Engineer: The target is a stress-response A/B barrel domain-containing protein from Pezizomycotina: MAANTVVHIVLLQFTEGTASDAVKPLCDAFIKLKDTCIHPETQKPYILSIKGGFDNSIEDLQHGYTHAFVLEFATTWDRDYYVEKDPAHQVFKGALKAGGLANVTVVDFTDGVY

The starting nanobody is: EVQLVESGGGLVQPGGSLTLSCAASGSISDLYVVAWYRQAPGKKRELVAGILGGDFIFYMDSVKGRFTISRDNAKNSVYLQMNSLRAEDTAVYYCAALELRGGRVTFYWGQGTLVTVSS

In silico complex, binder last:
């Protein structure tokens, strides 16, 4: 039986009127983290997948969030390292905050654990 | 493999200006991130400004409008122009870079240069 993955969900709200020339590069940089986030022991990428995009929901339940990103990790250790230590992630967070981010919400779960 | 050497720090009065330089031992055109951090006495090191993905320039709120980051690829140098300096800008300033080469990712730090803003 395969080990359960950890799913990391990030909802981003960019301030109304934020220029698209600021948002697109930040979204590209988020996706690039799959390449730039490196496991300290193996020296290889440890994020299993990143998907994300502009909200296109139709139920008016997005509560002001404009973008969503979903990351998958093999273990809680990998997720914890990403959150707390990874220098590529830390730089990205700084750029994201400076780039007009009004709000962020994060929800994590281990797949299949309720 | 890439070495970063900061210079240009010193003592300056409030309202004054300084330009920090960061010389890299290799081409900076291949660096995915170049950035300036600072660490004030008793505080954690904090990001100040950066260039992401070659052309996305950003500033943290504490310095926006007063500091300007730039780079000169021909001279393999990154600069931080600091204007309207305040006492709270006193810190050791560090140049940092993230190199992405052939699937390898390396984060480099310079040795730091001290900026003191006092009357």
């Amino acid at each position: 039986m395969a080990a359960n993955t950890v799913v990391h969900i990030v909802l981003l709200q960019f301030t109304e009127g934020t220029a698209s020339d600021a948002v697109k590069p930040l979204c590209d940089a988020f996706i690039k983290l799959k390449d730039t986030c490196i496991h300290p022991e193996t020296q290889k990428p440890y994020i299993l997948s990143i998907k994300g995009g502009f909200d296109n929901s139709i139920e008016d339940l997005q509560h002001g969030y404009t973008h969503a990103f979903v990351l998958e990790f093999a273990t809680t250790w990998d997720r914890d390292y990403y959150v707390e230590k990874d220098p590529a992630h830390q730089v990205f967070k700084g750029a994201l905050k400076a780039g007009g981010l009004a709000n962020v919400t994060v929800v994590d779960f281990t797949d299949g654990v309720y | 493999e890439v070495q970063l050497v900061e210079s240009g720090g010193g003592l300056v009065q409030p309202g004054g200006s300084l330009t920090l330089s960061c010389a890299a031992s290799g081409s900076i055109s291949d660096l995915y991130v170049v950035a300036w951090y600072r660490q004030a006495p008793g505080k954690k090191r904090e990001l100040v400004a950066g260039i992401l993905g070659g052309d996305f320039i950003f500033y943290m709120d504490s310095v926006k409008g007063r500091f300007t980051i730039s780079r000169d690829n021909a001279k393999n140098s990154v600069y931080l122009q600091m204007n309207s300096l305040r006492a709270e800008d006193t810190a050791v300033y560090y140049c940092a870079a993230l190199e992405l080469r052939g699937g390898r990712v390396t984060f480099y730090w310079g040795q730091g240069t001290l900026v003191t803003v006092s009357s």

Where do they meet?

Analyst: On a mostly helical surface. Numbering sequentially along each chain, CDR1 meets target K32, T36 and V91. CDR2 covers target A22, P25, L26, A29, G94 and A95, while CDR3 reaches target T36, I38, P87 and A88. Every structure and outcome here is a computed prediction, not a laboratory measurement.

Engineer: What does F56→Y + V105→A do to the nanobody?

Analyst: The modelled interface improves, making this the reference, the design later mutations build on. Y56 keeps target P25 and L26 but leaves A22, and the smaller A105 still touches target T36 and I38. These contacts don't explain the gain.

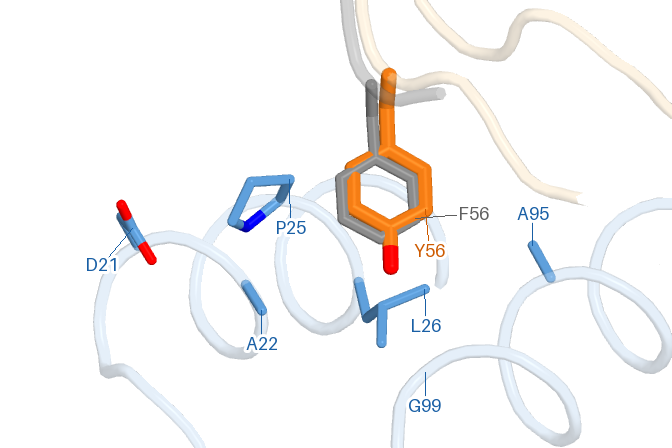
F56→Y, with the old side chain gray, the new one orange, and target residues including A22, P25 and L26 blue. Dashes in these pictures mark polar contacts in a single prediction; the text counts only contacts that most of the models share.

Engineer: And Y32→W + A105→Q?

Analyst: It comes out far behind in the prediction. W32 adds target A29 and Q105 hydrogen-bonds to the target's D35 backbone, so added contact is no guarantee. The larger side chains may fit awkwardly.

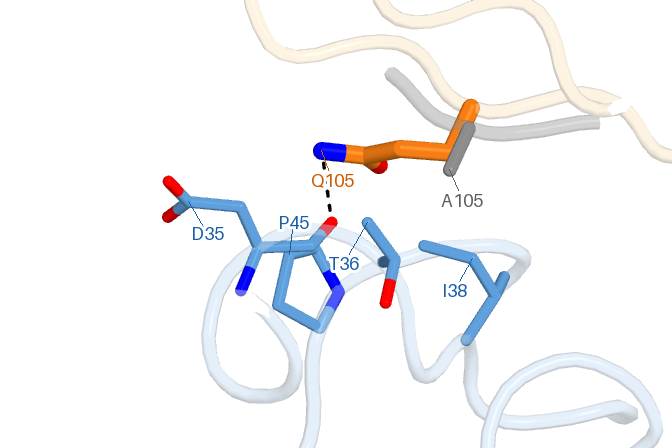
A105→Q beside target D35, T36 and I38.

Engineer: Y56→V + A105→L?

Analyst: That is predicted to impair binding severely. The nanobody can't be placed reliably, so losing the ring against target P25 and L26 is only one possible cause.

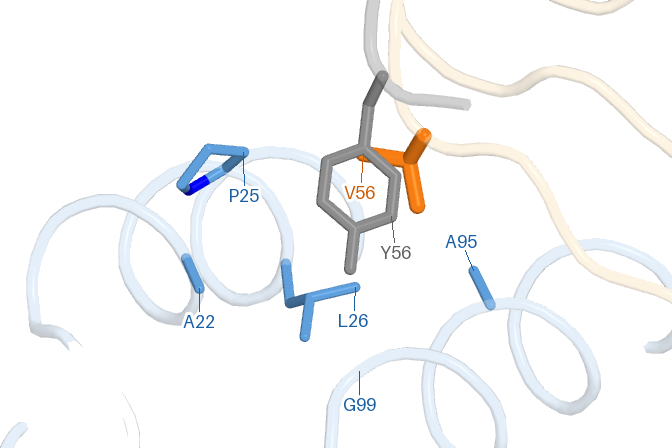
Y56→V near target P25 and L26.

Engineer: How about L52→F + F107→H?

Analyst: The modelled interface deteriorates. F52 keeps target A29 and adds A95, H107 trades target V91 for A88, and binder L98 loses target A88. Polar histidine may suit this nonpolar patch less well.

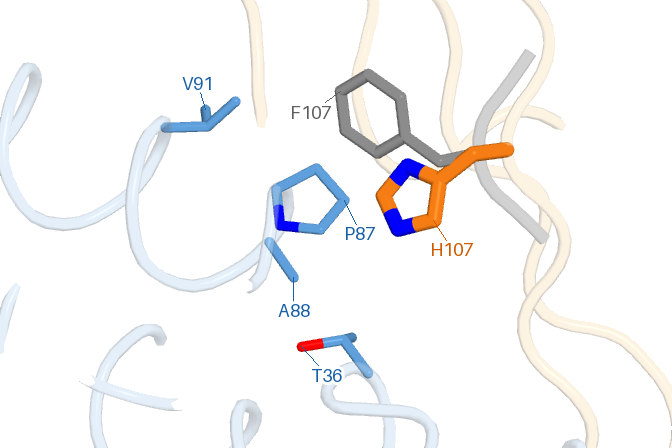
F107→H with target P87, A88 and V91.

Engineer: F58→W + A105→M?

Analyst: It falls far behind in the prediction, with no dependable placement. In the reference, F58 lies against target V91, G94, A95 and A98. That helix face of small side chains may accommodate phenylalanine better than tryptophan, though M105 could also be responsible.

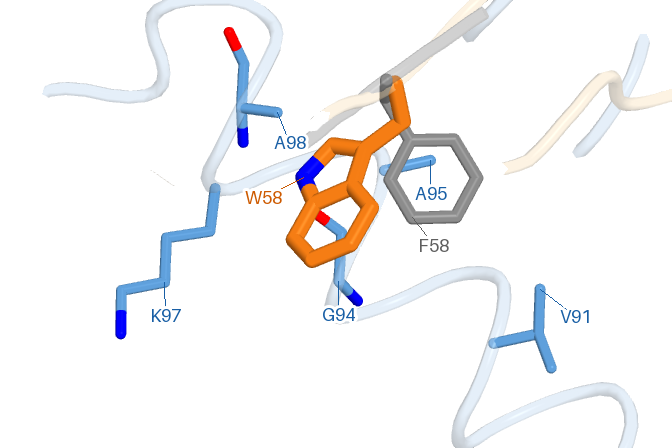
F58→W near target V91, G94, A95 and A98.

Engineer: What happens with Y56→H + F107→Q?

Analyst: Predicted binding weakens sharply. H56 holds target L26 but loses P25, and Q107 holds target P87 but loses V91. Both polar replacements cover less hydrophobic surface, which may outweigh a new hydrogen bond from binder K64 to the target's A98 backbone.

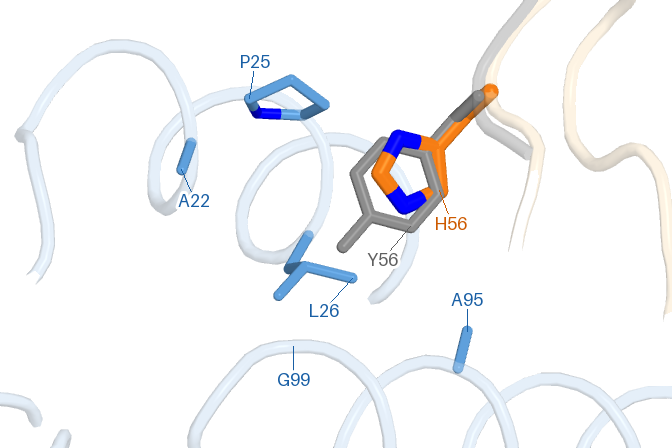
Y56→H beside target P25 and L26.

Engineer: L100→I + A105→T?

Analyst: This round is predicted to impair binding. I100 touches target T36 as leucine does, while T105 keeps alanine's contacts and hydrogen-bonds to the target's D35 backbone. The contacts leave the decline unexplained.

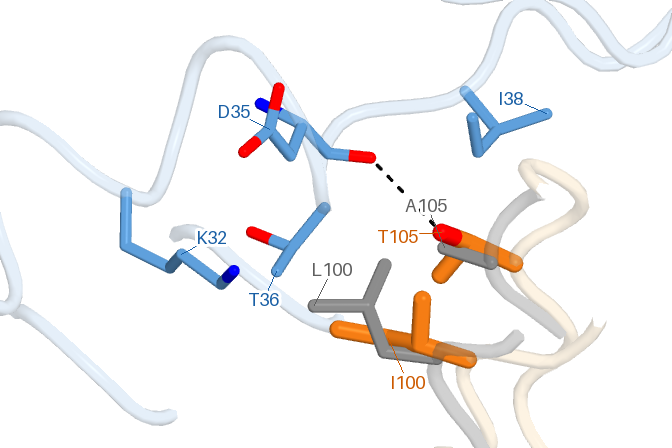
L100→I and A105→T with target D35, T36 and I38.

Engineer: R104→D + F107→L?

Analyst: The prediction puts it behind the reference. Binder position 104 goes from no stable contact to grazing target Q43. L107 retains target P87 but loses V91, perhaps missing the ring's breadth. Framework L47 and M60 gain target G94 and K97 respectively, apparently without compensating.

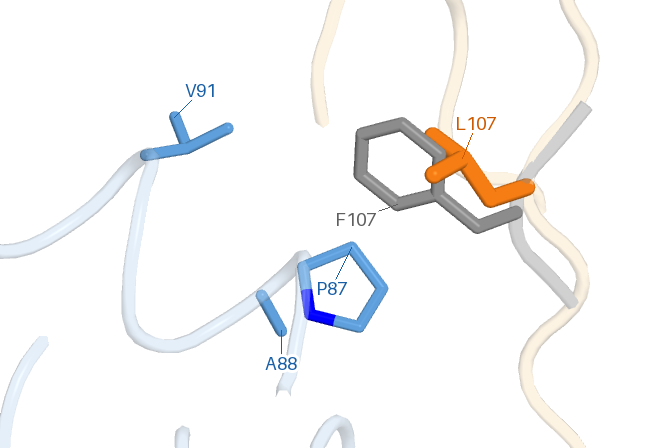
F107→L near target P87, A88 and V91.

Engineer: F58→M + F107→M?

Analyst: The modelled interface deteriorates greatly, and no trustworthy arrangement emerges. Flexible chains replace two rings that both touch target V91, plausibly removing flat surfaces that seat the nanobody on that helix.

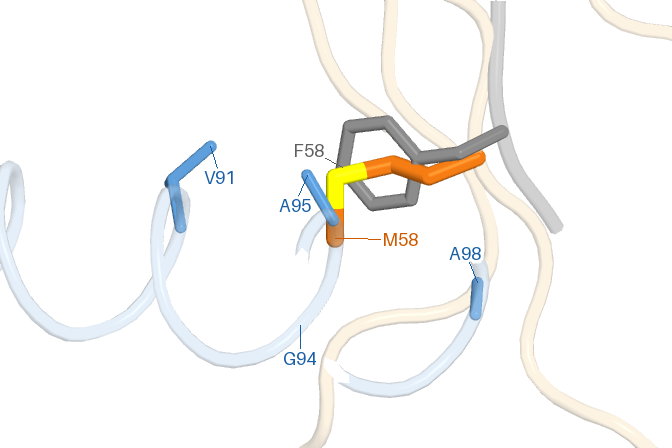
F58→M laid onto the reference's pose, with target V91, G94, A95 and A98.

Engineer: V33→I + L100→Y?

Analyst: The pair is predicted to strengthen binding and becomes the reference. I33 stays on target V91 with one more carbon. Y100 moves from target T36 to K32 and D35, where a ring with a polar tip may suit charged neighbors. Either mutation could supply the gain.

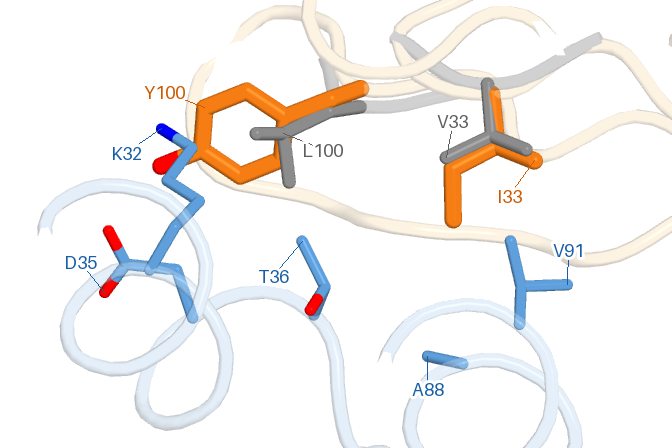
V33→I and L100→Y with target K32, D35, T36 and V91.

Engineer: Y32→L + L98→D?

Analyst: It lands far behind in the prediction. L32 keeps target K32 and T36. Binder L98 rests on target T36 in this reference, but D98 only brushes that residue and target A88. Binder L52 loses target A29, though I33 gains target A88. An unpaired charge at the interface may be costly.

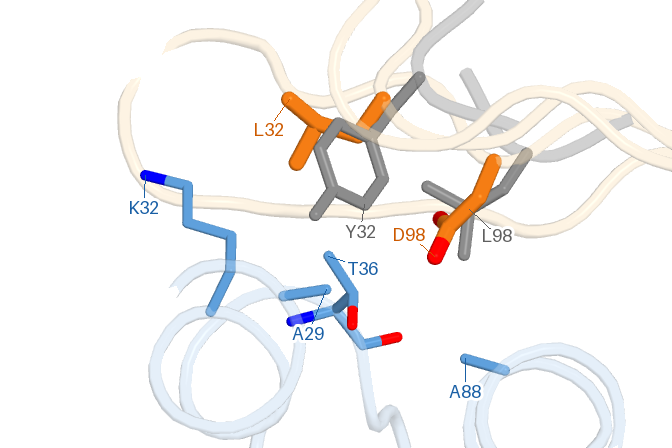
Y32→L and L98→D near target K32, T36 and A88.

Engineer: What about A105→V + F107→Y?

Analyst: Predicted binding is essentially unchanged, so the reference stays. V105 keeps target T36 and I38, and Y107 keeps target P87 while losing V91. This suggests that a six-membered ring matters more here than touching V91.

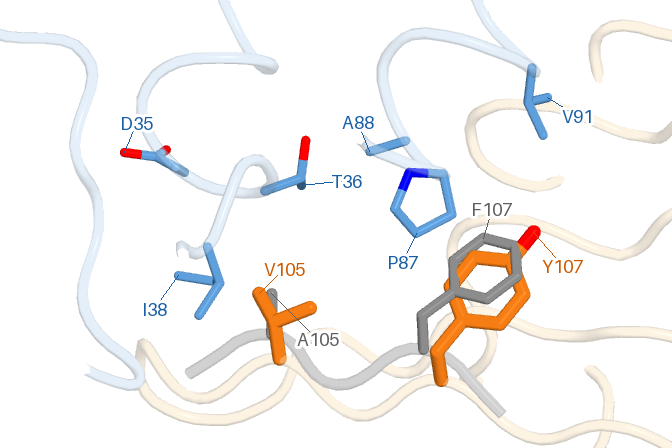
A105→V and F107→Y with target T36, I38, P87 and V91.

Engineer: Y32→T + F107→I?

Analyst: This is predicted to weaken binding greatly. T32 retains only target T36, and binder Y100 also loses target K32. I107 keeps just target P87, while I33 gains target A88. Short, branched side chains probably replace one or both rings poorly.

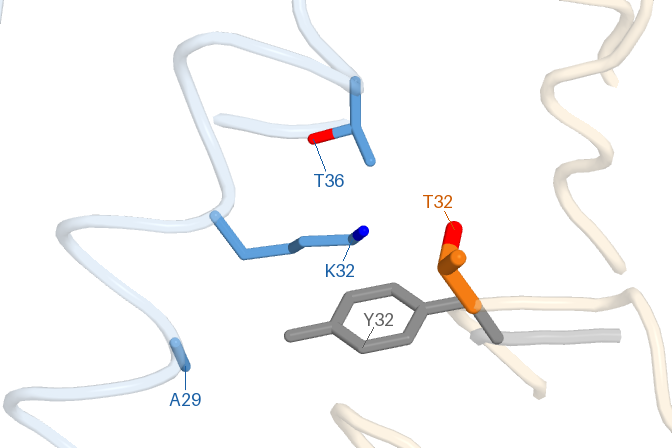
Y32→T beside target A29, K32 and T36.

Engineer: V34→I + A105→S?

Analyst: It comes out about level in the prediction and isn't kept. Binder position 34 has no stable target contact either way, though I33 gains target A88. S105 keeps target T36 and I38 and hydrogen-bonds to the D35 backbone, again without evident benefit.

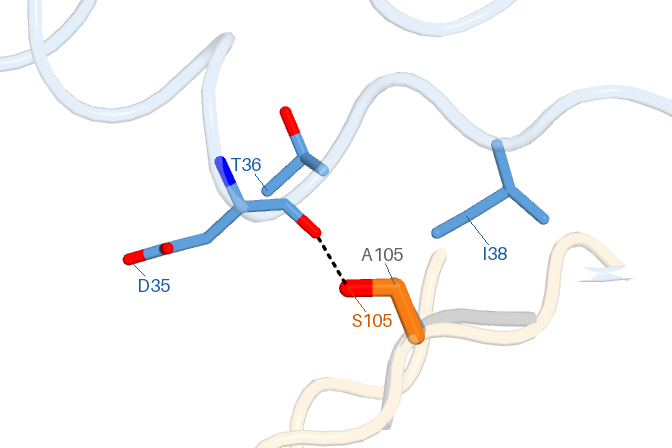
A105→S near target D35, T36 and I38.

Engineer: Y56→P + F107→L?

Analyst: The modelled interface deteriorates. P56 lets go of target P25 and L26, and L107 of target V91. Binder L52, F58 and M60 each lose a contact, suggesting that proline distorts CDR2. Meanwhile, I33 reaches target A88, and binder Y37 touches target P87 and hydrogen-bonds to Q90.

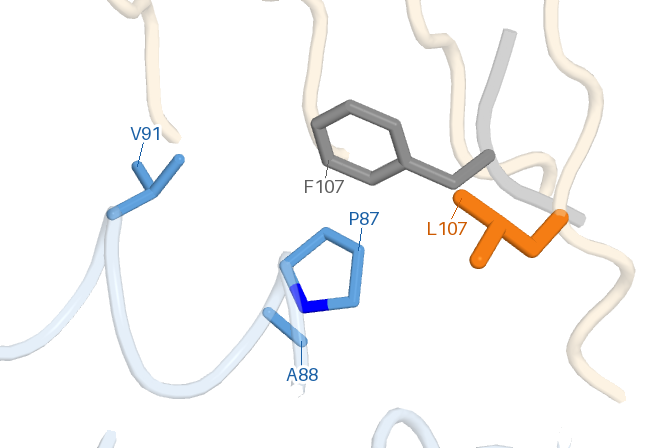
F107→L beside target P87, A88 and V91.

Engineer: L31→F + V34→I?

Analyst: It comes out ahead in the prediction and becomes the reference. Neither position steadily touches the target, before or after. Binder I33 gains target A88, M60 gains target K97, and F107 loses target V91. The effect may be indirect, through CDR1's shape, and neither mutation appears alone.

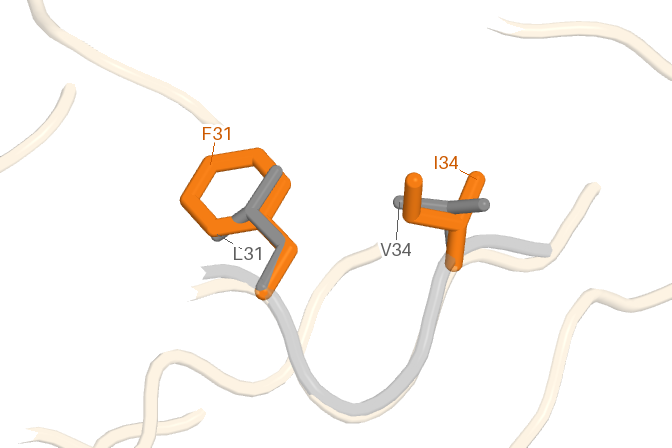
L31→F and V34→I, with no target residue close enough to draw.

Engineer: L98→T + F107→I?

Analyst: Predicted binding is heavily impaired. T98 loses leucine's contact with target T36, while I107 still touches target P87. Binder Y56 swaps target P25 for A95 and M60 loses target K97, so shrinking these CDR3 residues may shift the wider interface.

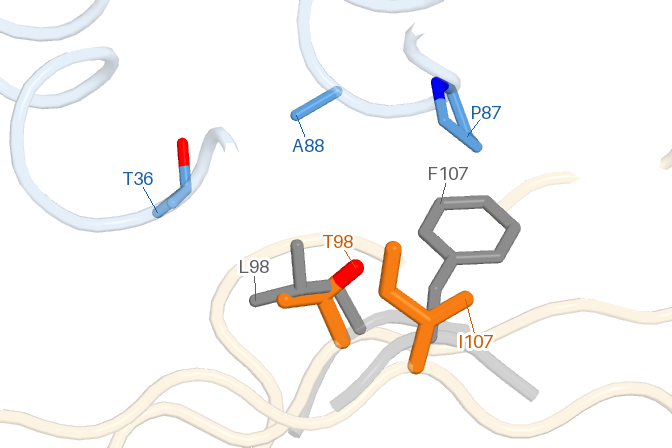
L98→T and F107→I with target T36, P87 and A88.

Engineer: Which design is best overall?

Analyst: The one carrying L31→F + V33→I + V34→I + F56→Y + L100→Y + V105→A. It comes out far ahead of the start, with a confidently predicted interface: EVQLVESGGGLVQPGGSLTLSCAASGSISDFYIIAWYRQAPGKKRELVAGILGGDYIFYMDSVKGRFTISRDNAKNSVYLQMNSLRAEDTAVYYCAALEYRGGRATFYWGQGTLVTVSS

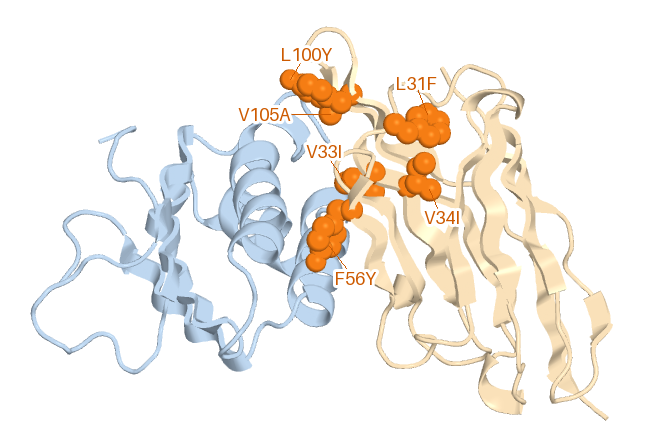
The final complex, with the target pale blue, the binder pale orange and side chains differing from the start as orange spheres.

Engineer: So what does this target want from a binder?

Analyst: The predictions favor aromatic and nonpolar side chains across its helices, although paired mutations make each preference an inference. Rings carry much of the interface: Y32 on target K32 and T36, Y56 on target P25 and L26, F58 along target V91 to A98, Y100 on target K32 and D35, and phenylalanine or tyrosine at 107 on target P87. Binder I33, L52, M60 and L98 add hydrophobic packing, with F31 and I34 perhaps supporting CDR1. Binder position 105, against target T36 and I38, tolerates alanine, valine or serine.

The predictions disfavor designs with long side chains at binder 105, aspartate or threonine at 98, tryptophan at 32 or 58, or smaller replacements for the rings at 32, 56, 58 and 107. They favor preserving that packing over adding hydrogen bonds to the target's backbone.